The surface this binder covers is an exposed β-strand and the loops around it, on a NUDIX hydrolase from Cytophagia (the sequence may be one domain of the protein). The strand offers backbone hydrogen bonds along its edge, with a mix of hydrophobic and charged side chains nearby. The binder is a 93-residue minibinder. Nothing here was measured: structures and outcomes alike come from a prediction model.

Target sequence: MTQIDAKISEAYGQKLRVRVCGVCIKDNQILLVHHKSLGKTGSLWAPPGGGMEYGESAKEAMIREFKEETGLTIDVKEFLFVHEYLDPPLHGIELFFLVHPVSGELNLGTDPEMPSDDQILTEVGYFDLDTLRAGQLESLHYVLQNSESIDALINRKGYFKYH

Starting binder: GNEDEVKISWRVFRLRDRSDGRNRVYDVAADVYVDSDGNYSLDIKPIKGDEKELYEFLEAKLEEYRRKKERGEEVDEYVMRIIELLIEALRNR

The binder's first strand pairs with the target's, so that binder W10, V12, R14 and R16 make backbone hydrogen bonds with target Y126, V124, T122 and I120, respectively. Two helices and a loop add side-chain contacts. Each mutant is made from the best design so far, the parent, and compared with it. Changes are always in the binder.

The first mutant combines S9G and W10Y in the pairing strand. S9 hydrogen-bonds to the backbone of target Y126, and W10 lies against target L106 and Y126. Predicted affinity is essentially unchanged, so the parent stays. G9 has no lasting contact and Y10 keeps only target L106, which suggests that neither the serine nor the larger ring is essential.

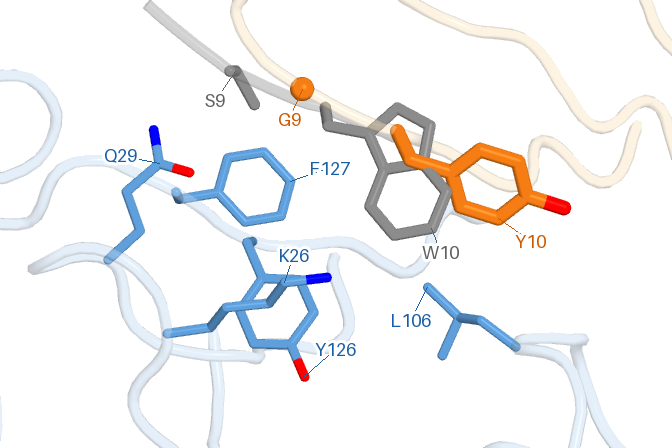
W10Y and S9G beside target L106, Y126 and F127, with old side chains in gray, new ones in orange and target residues in blue. In every panel, a dashed line is a polar contact in that particular model; the text follows the consensus of the predictions, so the two can differ.

Next come R11M and I82R. R11, on the first strand, forms a salt bridge with target E123 and touches G125 and F127, while I82, on the second helix, rests on target L121. This mutant is a better predicted binder and becomes the parent. M11 fits against target W45, E123, G125 and F127, and R82 takes over the salt bridge while still touching L121. The changes may be complementary, with methionine suiting the aromatic patch and the helix now supplying the charge.

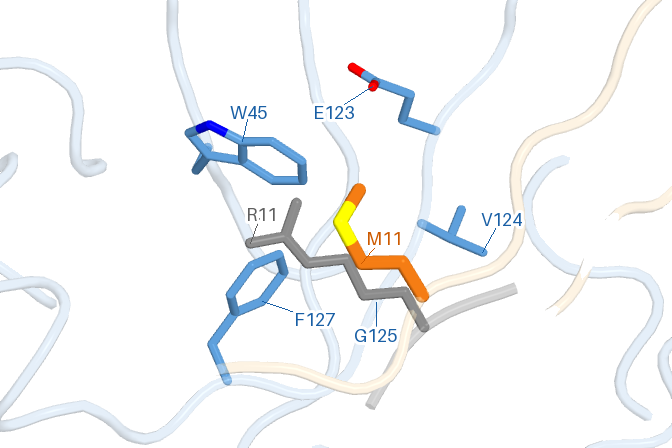
R11M with target W45, E123, G125 and F127.

N23T changes a second-strand residue with no stable target contact, and K61S shortens a first-helix lysine that leans on target I120. Together they are predicted to weaken binding. Neither new residue engages the target, so the lost contact with I120 is a plausible cost.

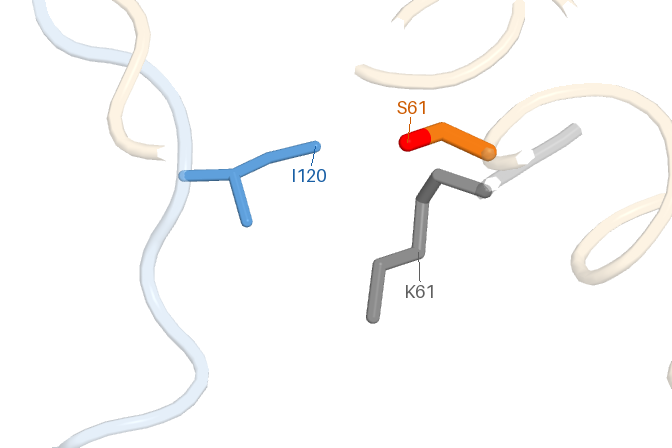
K61S next to target I120.

In the parent, L15 on the first strand touches target L121, and the loop residue D76 forms a salt bridge with target K36. With L15R and D76N, predicted affinity decreases sharply. Both new side chains only graze the target, the binder shifts, and its W10 loses the backbone bond to target Y126. Either placing a charge against leucine or neutralizing the aspartate could be responsible.

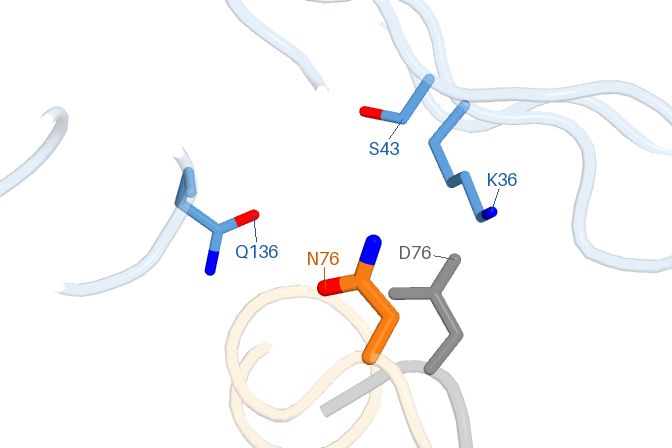
D76N near target K36 and S43, with the old binder laid onto the new pose.

W10E and D76S replace the ring on target L106 and, again, the partner of target K36. The result is a much poorer predicted binder. E10 keeps its backbone bond and finds a salt bridge with target K26, but leaves L106, while S76 holds no contact. The new charge pair apparently cannot make up for what is lost.

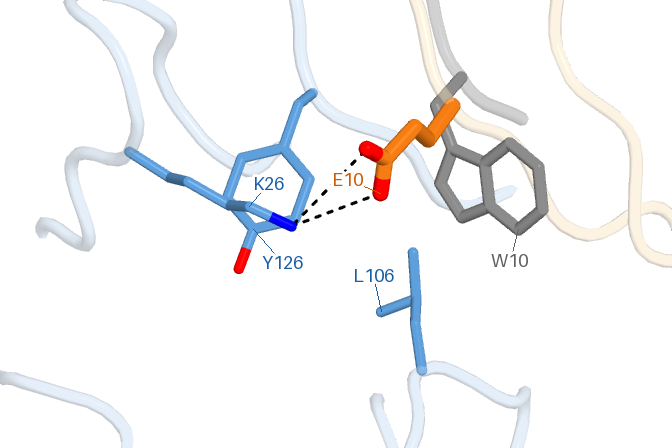
W10E with target K26, L106 and Y126.

N23W and K61I revisit the noncontacting asparagine and the lysine on target I120. This mutant is inferior by the score. W23 reaches target P112 and M114, and I61 still touches I120, so the contacts do not explain the decline.

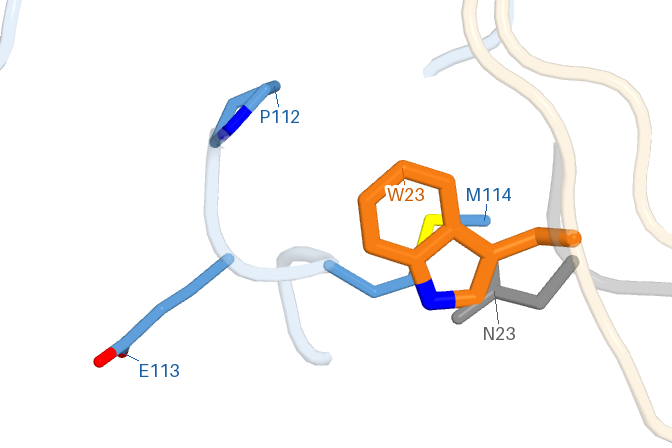
N23W beside target P112, E113 and M114.

S9G removes a serine that meets target Y126 and F127, while R82I takes away the arginine paired with target E123. The combination is predicted to weaken binding greatly. G9 merely brushes the target, and I82 keeps only target L121. Since S9G was tolerated in the first mutant, the likelier cause is that target E123 now has a salt bridge from neither binder position 11 nor 82.

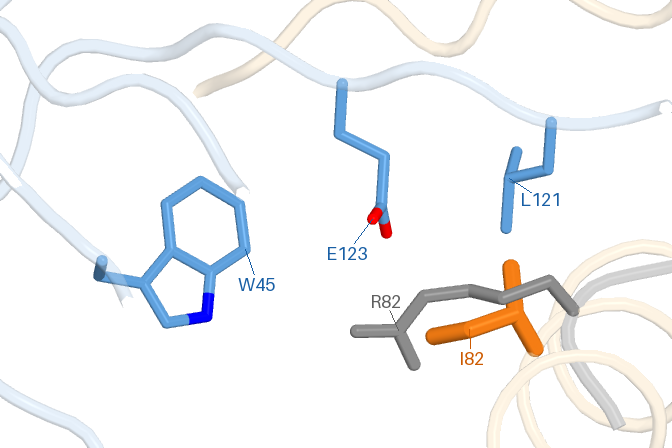
R82I with target W45, L121 and E123.

Y40E alters a third-strand residue with no regular target contact, and V79R replaces a second-helix valine that sits on target I120 and L121. Predicted affinity decreases. E40 stays unengaged. R79 keeps the valine's contacts and hydrogen-bonds to the backbone of target D118, but it also comes close to target K36. Repulsion between those positive charges may outweigh the added bond.

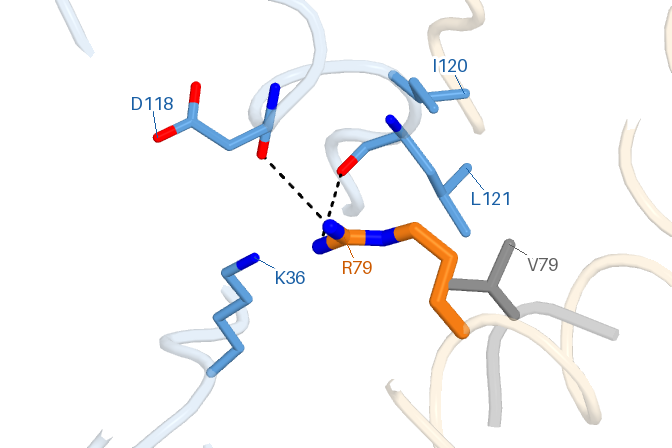
V79R among target K36, D118, I120 and L121.

W10Y returns, this time with N23D. W10 rests on target L106 and pairs with the Y126 backbone, while N23 has no fixed partner on the target. The mutant is superior by the score, and both changes are carried forward. Y10 preserves the tryptophan's contacts, and D23 remains off the interface. Elsewhere, binder V12 gains target N107 and binder R18 forms a salt bridge with target D117. The benefit may be indirect, and it cannot be assigned to either change alone.

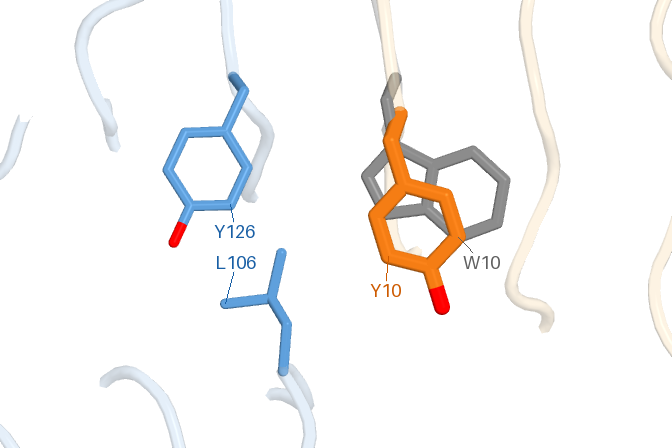
W10Y against target L106 and Y126.

I8R and V12H both fall in the first strand, where I8 has a backbone hydrogen bond to target Q29 and V12 nestles among target L106, N107 and V124. Predicted affinity decreases steeply. R8 hardly reaches Q29. H12 keeps the strand pairing and hydrogen-bonds to the backbone of target L108, but gives up side-chain contact with L106 and V124. A polar ring probably suits this hydrophobic patch poorly, though R8 may share the blame.

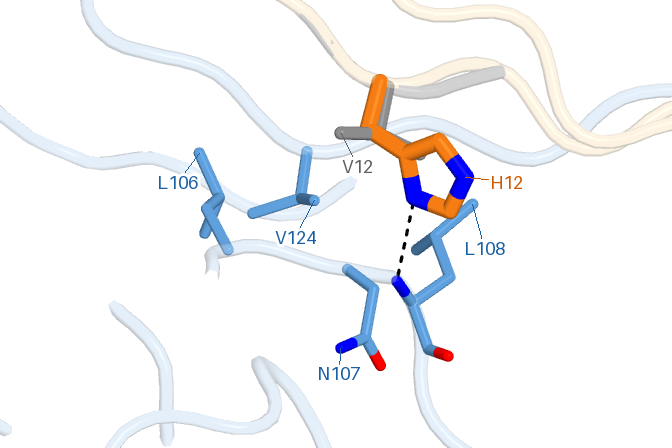
V12H with target L106, N107, L108 and V124.

Binder R14 lies along target L108 and hydrogen-bonds to the G109 backbone, and binder R82 pairs with target E123. A mutant carrying R14K and R82I is far inferior by the score. K14 moves its hydrogen bond to the backbone of target L108, and I82 again lacks the salt bridge. Both mutants with R82I fare badly, which points to that charge pair, although the lysine may also cost something.

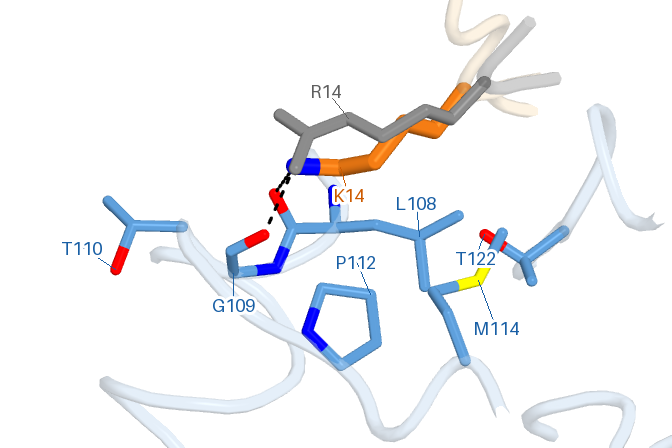
R14K near target L108, G109 and T122.

M11R restores the original arginine where methionine touches target W45, E123, G125 and F127, and V34R changes a second-strand residue with no persistent contact. This is a poorer predicted binder. R34 finds no partner. R11 regains its salt bridge with target E123 but loses W45, and binder R82 no longer lies snugly against E123. With R82 present, another arginine may be worth less than methionine's nonpolar contact.

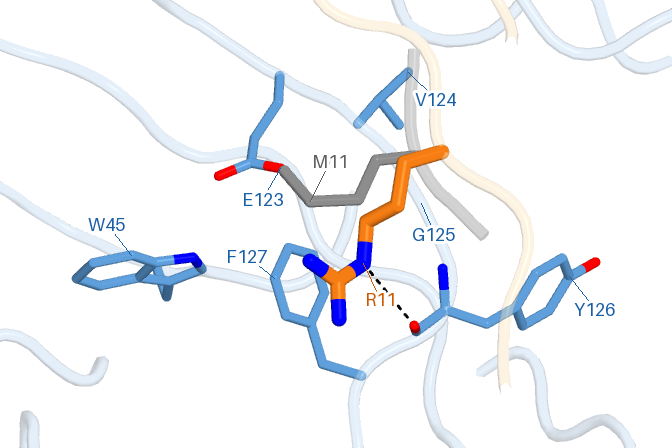
M11R with target W45, E123, Y126 and F127.

F13L replaces a first-strand ring that covers target L121 and E123, and I83Q replaces a second-helix residue that just skims target I120. The pair is predicted to weaken binding severely. The model can no longer place the binder reliably, so there are no new contacts to interpret. The ring may be needed at the interface, or the glutamine may disturb the binder's own fold.

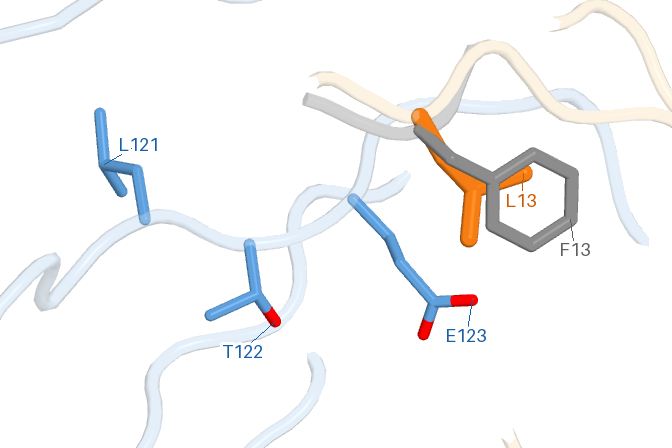
F13L with target L121, T122 and E123.

S9G now comes with V12L. S9 contacts target Y126 and F127, and V12 touches target L106, N107 and V124. Predicted affinity increases, making this mutant the parent. L12 keeps the valine's contacts and extends to target L108, while G9 makes only glancing contact. Binder I8 also gains a backbone bond with target D128 and touches T131, and binder V34 meets target L137. Leucine plausibly fills the hydrophobic patch better, and glycine may help the strand pairing extend.

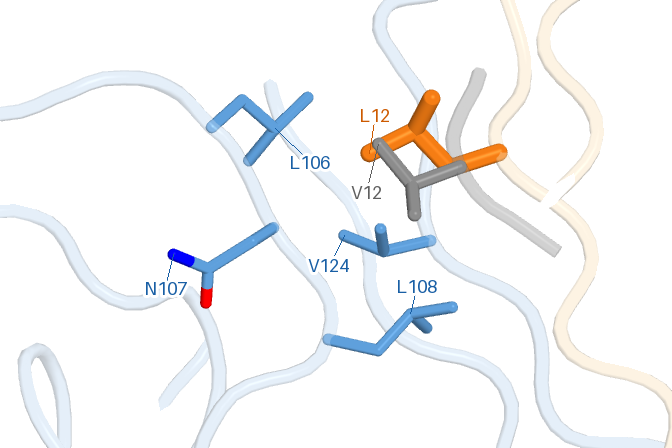
V12L among target L106, N107, L108 and V124.

L12V shortens that leucine, and R18H changes a loop arginine that by now only brushes target M114 and D117. The mutant is inferior by the score. V12 retains its backbone bond, but its side chain touches only target L106, and H18 has no lasting contact. Because G9 is still present, this supports a role for the leucine, though R18H prevents a clean test.

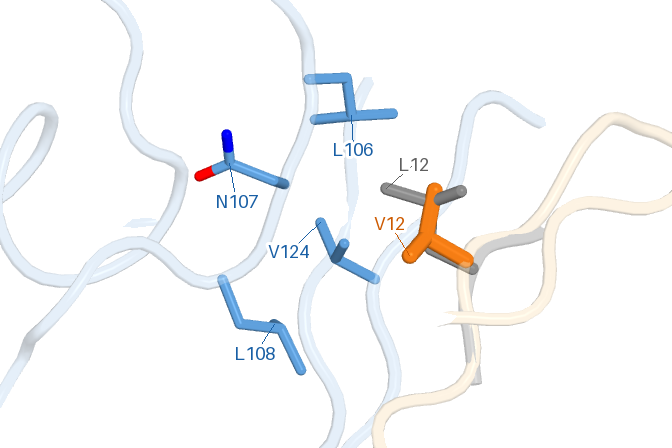
L12V among target L106, N107, L108 and V124.

Y10F and Y78R change a pair of tyrosines. Y10 lies on target L106, while Y78, on the second helix, touches target H34 and S43 and hydrogen-bonds to E123. Predicted affinity decreases substantially. F10 keeps its backbone bond but loses L106, and R78 trades the tyrosine's contacts for a salt bridge with target E138. That bridge seems a poor substitute for a well-seated ring.

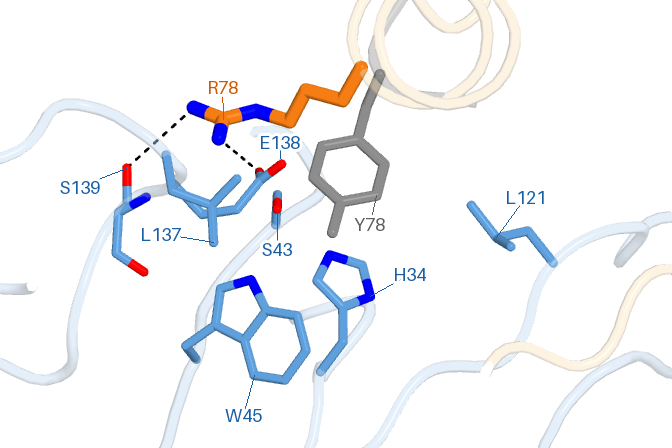
Y78R with target H34, S43, W45 and E138.

R18E reverses the charge at the loop position near target M114 and D117, and Y78L swaps the tyrosine on target H34, S43 and E123 for leucine. The mutant is a far poorer predicted binder. E18 makes no stable contact, and L78 touches only target S43. Hydrophobicity alone appears insufficient at position 78, although an acid near target D117 could also hurt.

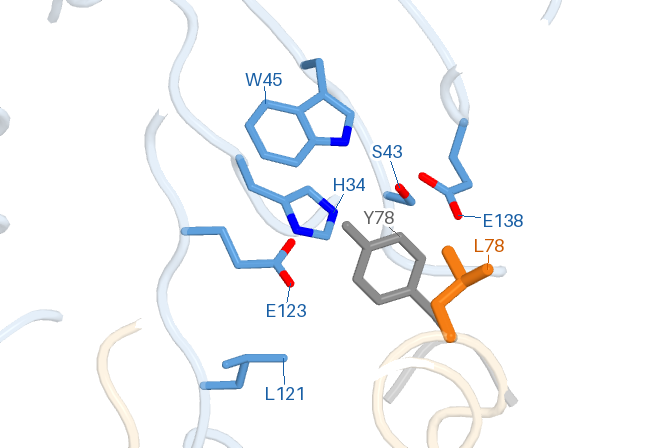
Y78L with target H34, S43, W45 and E123.

R14Q and Y78D replace the arginine at target L108 and G109 and the same tyrosine at target H34, S43 and E123. These changes are predicted to weaken binding considerably. Q14 keeps the strand pairing and target L108 but loses the bond to G109, and D78 only hydrogen-bonds to target S43. Every replacement for Y78 loses target H34 and E123, which suggests that the tyrosine matters, though none is tested alone.

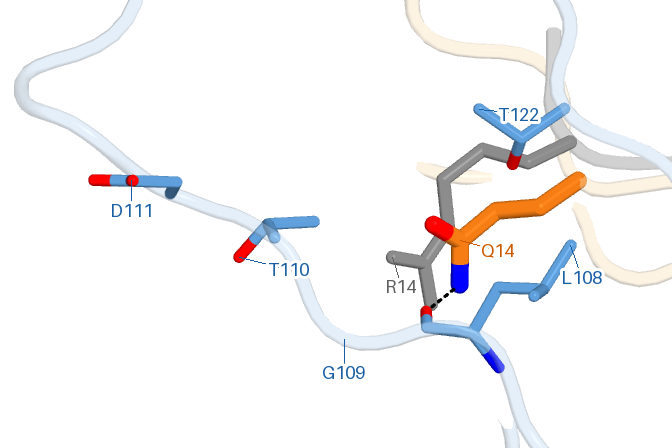
R14Q near target L108, G109, D111 and T122.

The best design overall is the parent formed by S9G and V12L, which also carries R11M, I82R, W10Y and N23D. It is a far better predicted binder than the starting design, and its interface is modelled with confidence.

Final binder: GNEDEVKIGYMLFRLRDRSDGRDRVYDVAADVYVDSDGNYSLDIKPIKGDEKELYEFLEAKLEEYRRKKERGEEVDEYVMRRIELLIEALRNR

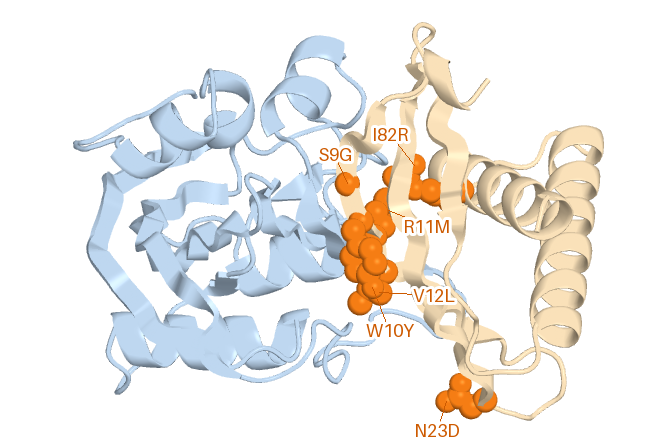
The final complex, with the target in pale blue, the binder in pale orange and side chains that differ from the start as orange spheres.

For this target, the predictions favor a binder strand that pairs with the target backbone from I120 to D128, through binder positions 8, 10, 12, 14 and 16. Along that strand they favor tyrosine or tryptophan at 10 against target L106, methionine at 11 against target W45 and F127, and leucine at 12 among target L106, L108 and V124. Binder F13 and L15 cover target L121, and binder R14 reaches the target backbone at G109. Position 9 can do without a side chain.

Beyond the strand, the predictions favor meeting target E123 with an arginine at binder position 82 and a tyrosine at 78, and meeting target K36 with an aspartate at 76. Binder K61 and V79 cover target I120. Since changes came in pairs, the lessons for single positions are inferences, but the poorer predicted binders suggest what to avoid: charged or strongly polar residues at binder positions 10, 12 and 15, a positive charge beside target K36, loss of the rings at binder 13 and 78, and giving up the salt bridges to target E123 or K36, even when new ones form elsewhere.